Our target was a lysozyme from the octopus family, Octopodidae, or possibly one domain of it: MLKQLTVLAVLFITCLAAKRKFAGGPIPQDCLECMCQVESNCSVTLCKHGTGCGYFHLTFEEWIECGRLFGSWQKCANDLKCSSNCVQLYVVLYNYRCGVHTCEHFARTFNGGPENCQEDSTLPYWRKISKCLKYQ

We began with this 67-residue minibinder: QSEAKEEEDFEEFKEELKSLIRILRYIIEAIEKADPSQREGYMILLQIVLERIKEVIEEYKEKIKKQ

A model of the two together, with the target as the first chain:
């Protein structure tokens, strides 16, 4: 009885982890969904140097900063799990400057970068995310 | 093949590994300072970075073999 419940609990946990749409991390899945929608309509895009590409409009520089995942900017940016891993890692690297662990501050950190996460220029991006979160 | 190619491959490997180790240090610091509710997320990222480090090492080992 107890060992069977332990096995079922482990299977449930592994099953739930396997069903995550985006990478795990400090950013919740609903926040990542809305960032994906606002950045790209949650769709793949063509990659051109000098602009962001893919699900999260990931720049080449952001891809380098998150560890060059997949060994290719274009492949990672256009892969849902890889690009969301990069977003998770990016906010970890820089969110300490904003000090708050909420979807608002994660999104503003990603939008504005390390020095501008509290700047008013990131508020239009956050308002789009906030609106998306309301209509979930 | 050439000595220049081998030197370039090794420098790329060093730079990639160095960058990943820096990310790893930031994650460890985040785990130490995080509320208990946030630690699981940081632990997931730690696993991903460790796996990326493993991949980088394996990719370099494959480059050495193809000479």
């Amino acid at each position: 009885m107890l060992k069977q419940l332990t096995v079922l609990a482990v299977l449930f946990i592994t099953c739930l982890a396997a069903k995550r749409k985006f990478a795990g991390g400090p950013i919740p899945q609903d926040c990542l969904e809305c960032m994906c929608q606002v950045e790209s309509n949650c769709s793949v895009t063509l990659c051109k140097h000098g602009t962001g590409c893919g699900y999260f409009h990931l720049t080449f520089e952001e891809w380098i900063e998150c560890g060059r995942l997949f060994g290719s900017w274009q492949k990672c940016a256009n892969d849902l799990k890889c690009s969301s891993n990069c977003v998770q890692l990016y906010v970890v690297l820089y969110n300490y400057r904003c000090g708050v662990h909420t979807c608002e501050h994660f999104a503003r950190t990603f939008n504005g970068g390390p020095e501008n996460c509290q700047e008013d220029s990131t508020l239009p991006y956050w308002r789009k995310i906030s609106k998306c979160l309301k209509y979930q | 093949q050439s000595e220049a190619k081998e030197e370039e491959d090794f420098e790329e490997f060093k730079e990639e590994l160095k960058s990943l180790i820096r990310i790893l240090r930031y994650i460890i610091e985040a785990i130490e300072k995080a509320d208990p509710s946030q630690r699981e997320g940081y632990m997931i990222l730690l696993q991903i970075v460790l796996e990326r480090i493993k991949e980088v090492i394996e990719e370099y080992k494959e480059k050495i073999k193809k000479q």

The site combined helices and loops. The target's helices contributed I64, E65, C66, N85, Q88, L89, V92, L93 and Y96, and its loops added R20, G24, G25, P26, G67, R68, L69, G71 and H101.

Two binder helices lay across this surface. On helix 1, E16 and L20 met the target's R68 and G67, while I23 and Y26 shared its L93. On helix 2, Y42, L45 and V49 covered the target's P26, L89 and V92, and R52 reached the backbone of its G67 and R68.

Every structure and binding outcome here came from a model's prediction, with nothing measured at the bench. Each mutant was compared with the parent sequence, meaning the best design up to that point.

## Mutant 1: I23K

With I23K, the binder was predicted to bind far more weakly. Isoleucine on helix 1 had rested against the target's C66 and L93, and with lysine the model could not place the binder reliably. Burying a charge against nonpolar side chains costs it its surrounding water, a likely reason for the drop.

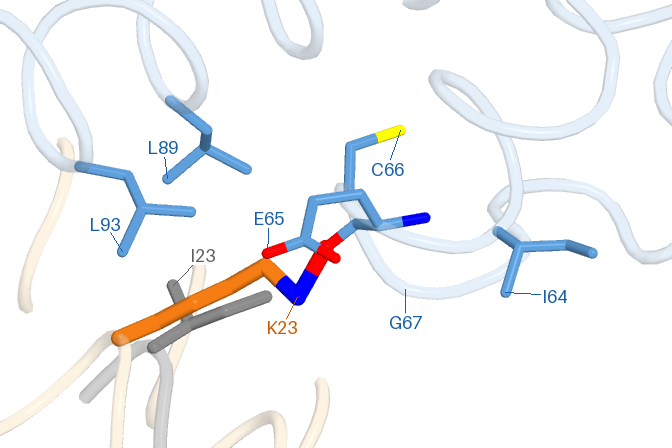
I23K near the target's C66, L89 and L93, with the old side chain gray, the new one orange and target residues blue. In every panel, a dashed line is a polar contact in that particular model; the description keeps to bonds found in a majority of the models.

## Mutant 2: L20Y+L45M+I48L

L20Y+L45M+I48L ranked far lower. In the parent, L20 lay against the target's G67 and I48 against its N85, while L45 spanned G25, P26, Q88, L89 and V92. The mutant gave no dependable pose. These substitutions were largely hydrophobic, so the trouble may have been size and shape, although we could not assign it to one position.

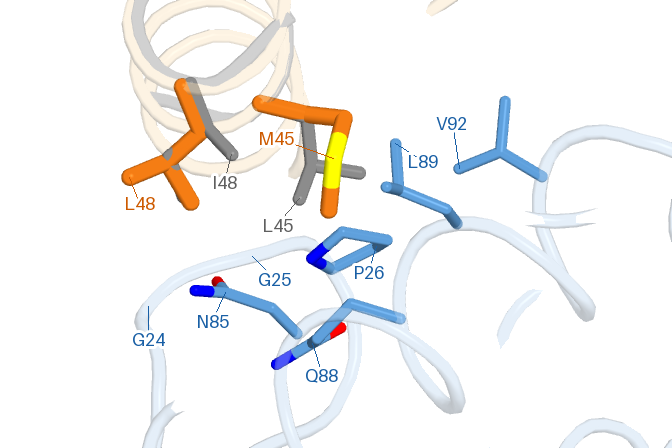
L45M+I48L laid onto the parent's pose, near the target's P26, N85, L89 and V92.

## Mutant 3: I23E+Y26F+I27R

The prediction for I23E+Y26F+I27R was worse binding. The parent's I23 and Y26 both touched the target's L93, and I27 grazed its L89 and V92. The mutant's placement was uncertain. Phenylalanine kept the aromatic ring, but the other substitutions brought charges to a nonpolar patch, which plausibly hurt.

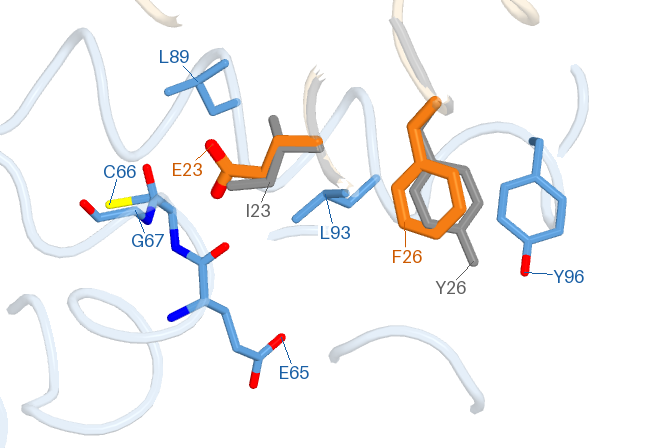
I23E+Y26F laid onto the parent's pose, near the target's C66, L93 and Y96.

## Mutant 4: L45H+I48Y+V49I

L45H+I48Y+V49I, all on helix 2, fell far below the parent in the ranking. L45 and V49 had shared the target's L89, with I48 beside its N85. No reliable arrangement emerged for the mutant. A polar ring at 45 and extra bulk at 48 and 49 could each have disturbed that close fit.

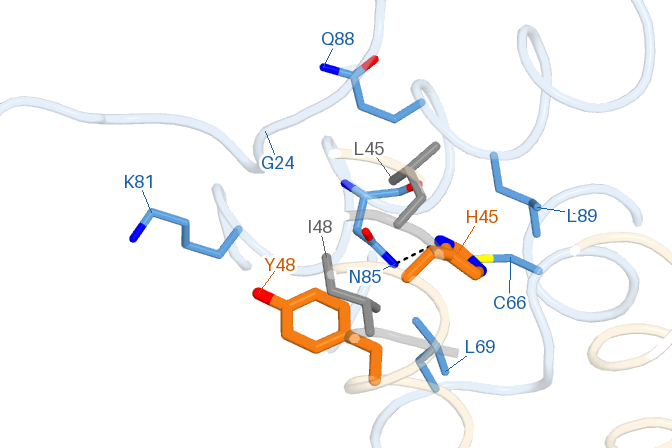
L45H+I48Y among the target's G24, L69, N85, Q88 and L89.

## Mutant 5: S19R+Y42D+L45V

S19R+Y42D+L45V was predicted to bind much worse. S19 had only brushed the target's I64, but Y42 had covered its P26 and V92 and hydrogen-bonded to its H101, and L45 had sat centrally. The model found no convincing pose. Shortening both helix 2 side chains probably removed useful nonpolar surface.

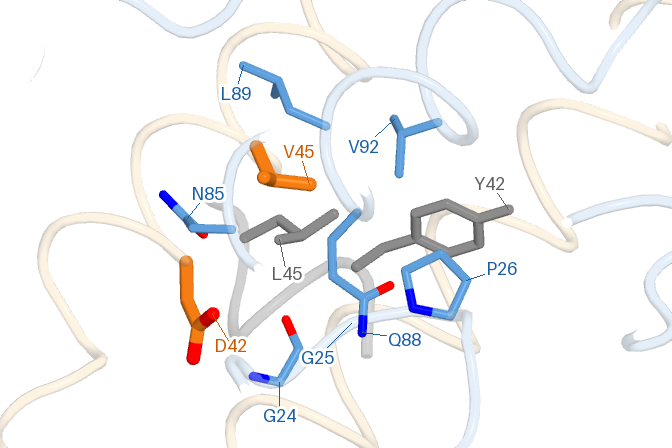
L45V+Y42D near the target's P26, Q88, L89 and V92.

## Mutant 6: Y42D

On its own, Y42D also ranked far lower. The binder could not be positioned with confidence, so this substitution was enough to cause a large loss without the others from mutant 5. Aspartate is short and charged, and presumably could not replace a broad ring lying over the target's P26 and V92.

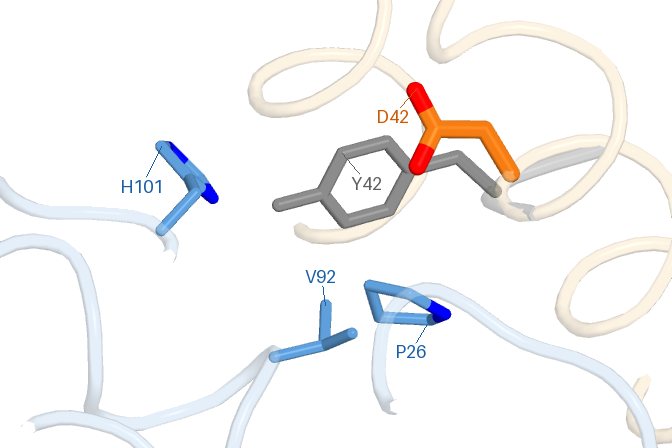
Y42D laid onto the parent's pose, beside the target's P26, V92 and H101.

## Mutant 7: I27A

I27A was predicted to bind more weakly. The isoleucine had made only glancing contact with the target's L89 and V92, yet alanine left the pose in doubt. Those contacts hardly explained the result. Perhaps I27 supported neighbouring side chains or the packing between the binder's helices.

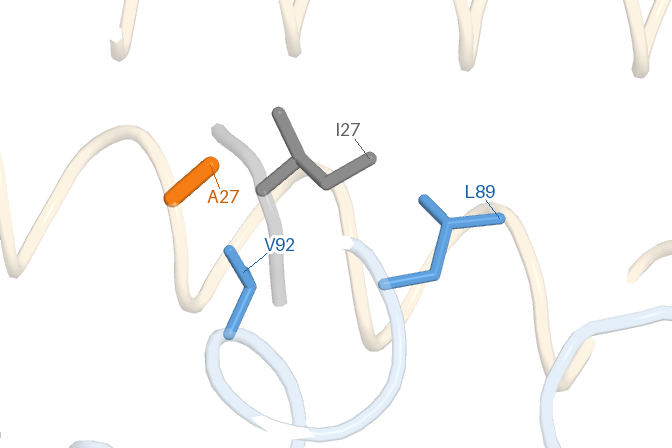
I27A beside the target's L89 and V92.

## Mutant 8: I23L

I23L was predicted to bind far more tightly, and it became the parent sequence. Leucine touched the same target residues as isoleucine, C66 and L93, and the binder's R22 now settled against L93 too. The two side chains are isomers, but leucine branches farther from the backbone and is more comfortable in a helix. Either feature might have seated helix 1 better.

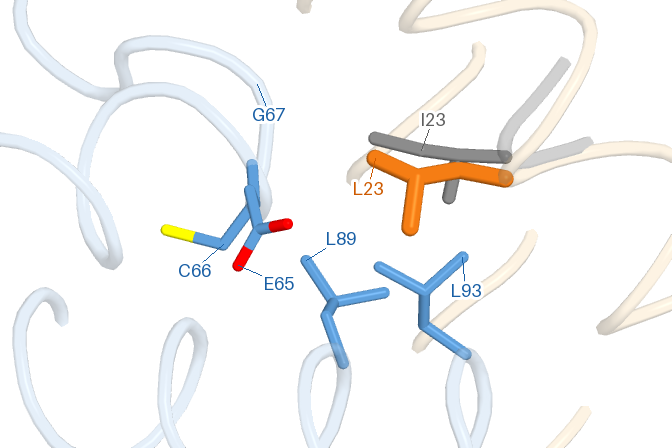
I23L near the target's C66, L89 and L93.

## Mutant 9: L23I+G41L+R52W

L23I+G41L+R52W ranked lower than its parent. The binder adopted a different pose. Residue 23 left the target's C66 and L93 for Q88, and residue 41, formerly just grazing G24 and G25, met G99 and H101.

The binder's R52 had hydrogen-bonded to the backbone of the target's G67 and R68 and leaned on L69. Tryptophan instead lay against R20, G24, G25 and Q29, with a hydrogen bond to the G25 backbone. These new contacts apparently did not make up for what was lost, though the mutant also undid the favorable I23L.

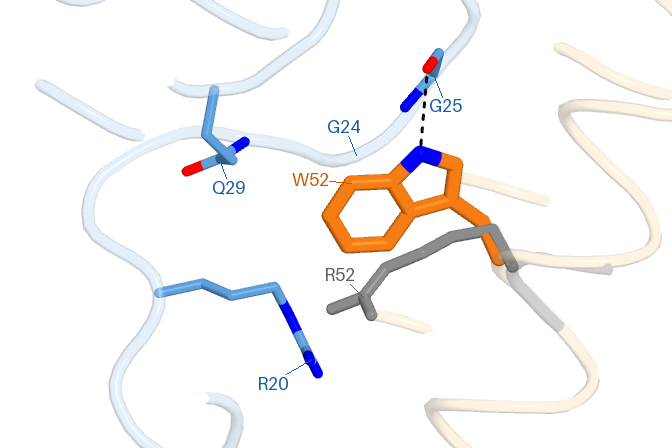
R52W near the target's R20, G24, G25 and Q29, with the old binder laid onto the mutant's pose.

## Mutant 10: Y26R

Better binding was predicted for Y26R, which we carried forward into the parent sequence. Tyrosine had by now been touching the target's L93 and Y96. Arginine kept those partners, and the binder's L23 gained contact with the target's L89.

Why would a charge suit this position? Arginine can lay its carbon chain along a leucine while its tip stays in water or near an aromatic ring. Its flexibility may also have let the helix settle closer.

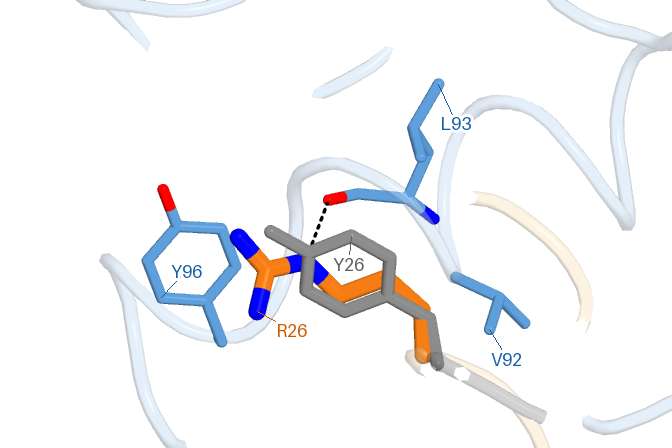
Y26R beside the target's V92, L93 and Y96.

## Mutant 11: E16A+R26W+I48Q

E16A+R26W+I48Q was predicted to bind much more weakly. Contacts thinned at every changed position. Alanine scarcely reached the target's R68, where glutamate had rested and offered an opposite charge. Tryptophan kept Y96 but lost L93, and glutamine only skimmed G24 and N85, where isoleucine had sat against N85. Any of these losses could have contributed.

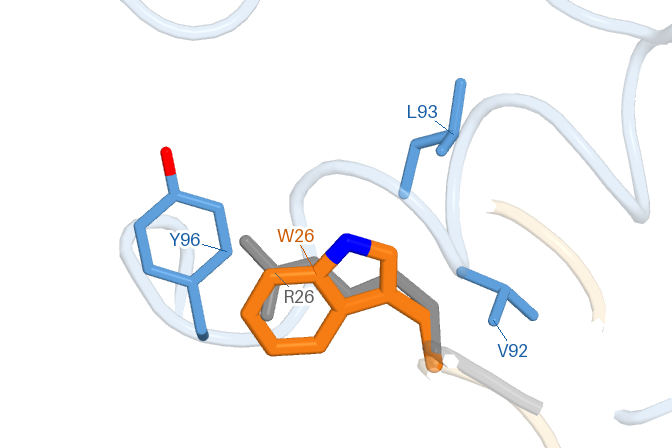
R26W beside the target's V92, L93 and Y96.

## Mutant 12: L23F

L23F dropped far down the ranking. Phenylalanine still touched the target's C66, L89 and L93, and the binder's L45 even picked up V92. However, the binder's E16 came away from the target's R68, and R52 lost its hydrogen bonds to the G67 and R68 backbone. The larger ring seemed to wedge the binder away from that loop, so the cost appeared beyond the substitution itself.

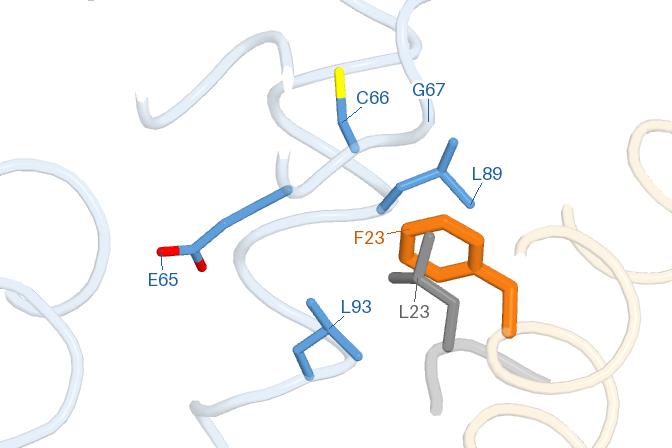
L23F near the target's C66, G67, L89 and L93.

## Mutant 13: L45E+I48P+R52W

Far worse binding was predicted for L45E+I48P+R52W. The parent's L45 had covered the target's G25, P26, Q88 and L89, I48 had met N85, and R52 had held the G67–L69 loop. The mutant had no trustworthy pose. There were several plausible causes: a buried glutamate, a proline disrupting helix 2, and the loss of arginine's hydrogen-bonding tip.

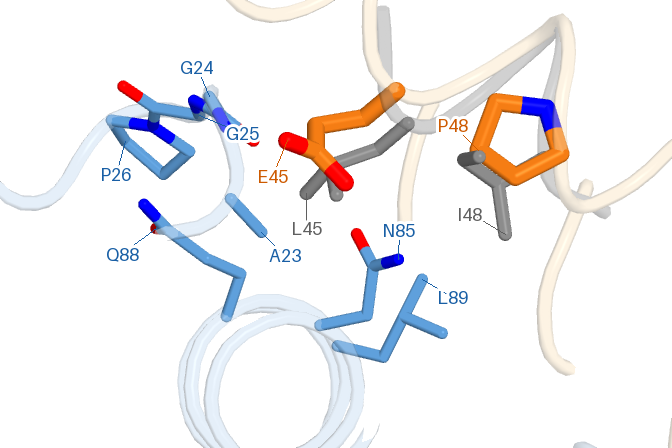
L45E+I48P laid onto the parent's pose, near the target's G25, P26, N85 and L89.

## Mutant 14: S37R

S37R ranked about level with the parent, which we kept. Neither serine nor arginine made lasting contact with the target from this position on helix 2, so the added charge presumably just faced water.

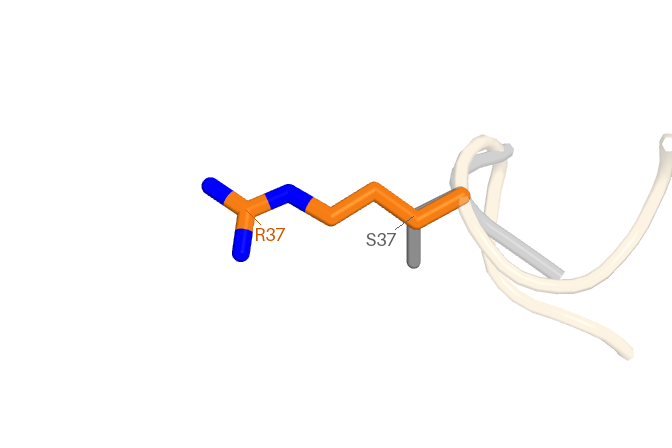
S37R, with no target residue close enough to be drawn.

## Mutant 15: S19A+I44L+I48V

S19A+I44L+I48V was predicted to bind more tightly and took over as the parent sequence. The smaller valine at 48 kept the target's N85 and added L69. Position 19 stayed peripheral, with alanine grazing I64 where serine had grazed I64 and E65. Position 44 traded packing against G24 for light contact with R20 and G24.

Meanwhile, the binder's Y42 lost its hydrogen bond to the target's H101, and L45 lost P26. The contacts therefore explained the gain only partly. Valine may have fitted better, and alanine and leucine both favor helices, but no substitution was tested alone.

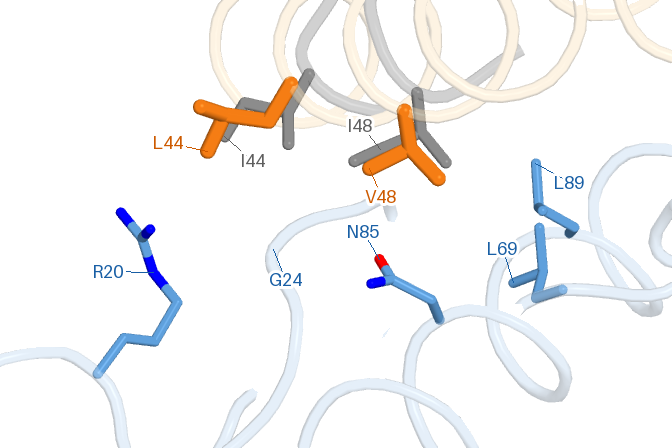
I48V+I44L near the target's R20, G24, L69 and N85.

## Mutant 16: K18A

With K18A, predicted binding was essentially unchanged, and the parent stayed. Neither lysine nor alanine at this helix 1 position held any contact with the target. The binder's R22 slipped off the target's L93, suggesting that this contact was dispensable.

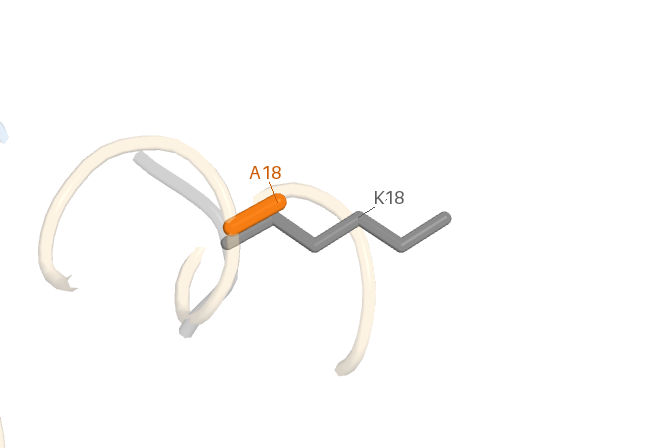
K18A, with no target residue near enough to be shown.

## The best design and what the target favored

The best design was mutant 15, which carried S19A+I23L+Y26R+I44L+I48V. It ranked far higher than the start and had a confidently predicted interface: QSEAKEEEDFEEFKEELKALIRLLRRIIEAIEKADPSQREGYMLLLQVVLERIKEVIEEYKEKIKKQ

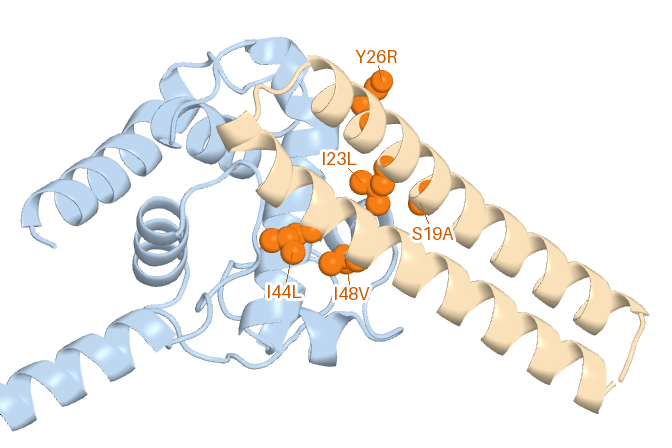
The final complex, with the target pale blue, the binder pale orange and the side chains that differ from the start as orange spheres.

The predictions favored closely fitted, aliphatic side chains over the target's C66, L89 and L93. At binder position 23, leucine did best, ahead of isoleucine, and both lysine and phenylalanine did poorly. L45 and V49 covered the target's L89 from helix 2, and V48 met its L69 and N85. Every mutant that replaced L45 ranked far lower, though always with other substitutions present.

Around that core, the predictions favored arginine at binder position 26, against the target's L93 and Y96, and tyrosine at 42, over P26 and V92. The ring of Y42 probably mattered more than its hydrogen bond, which the best design lacked. I27 was worth keeping despite its light contact.

At the edges, the binder's R52 hydrogen-bonded to the target's G67 and R68 backbone, with E16 against R68 and L20 against G67. The binder's E40 formed a salt bridge with the target's R20, although its value was never tested. Binder positions 18 and 37 tolerated the substitutions tried. What the predictions advised against was charge in the nonpolar core, a small acidic residue at 42, and bulk that pushed the binder off the target's G67–L69 loop.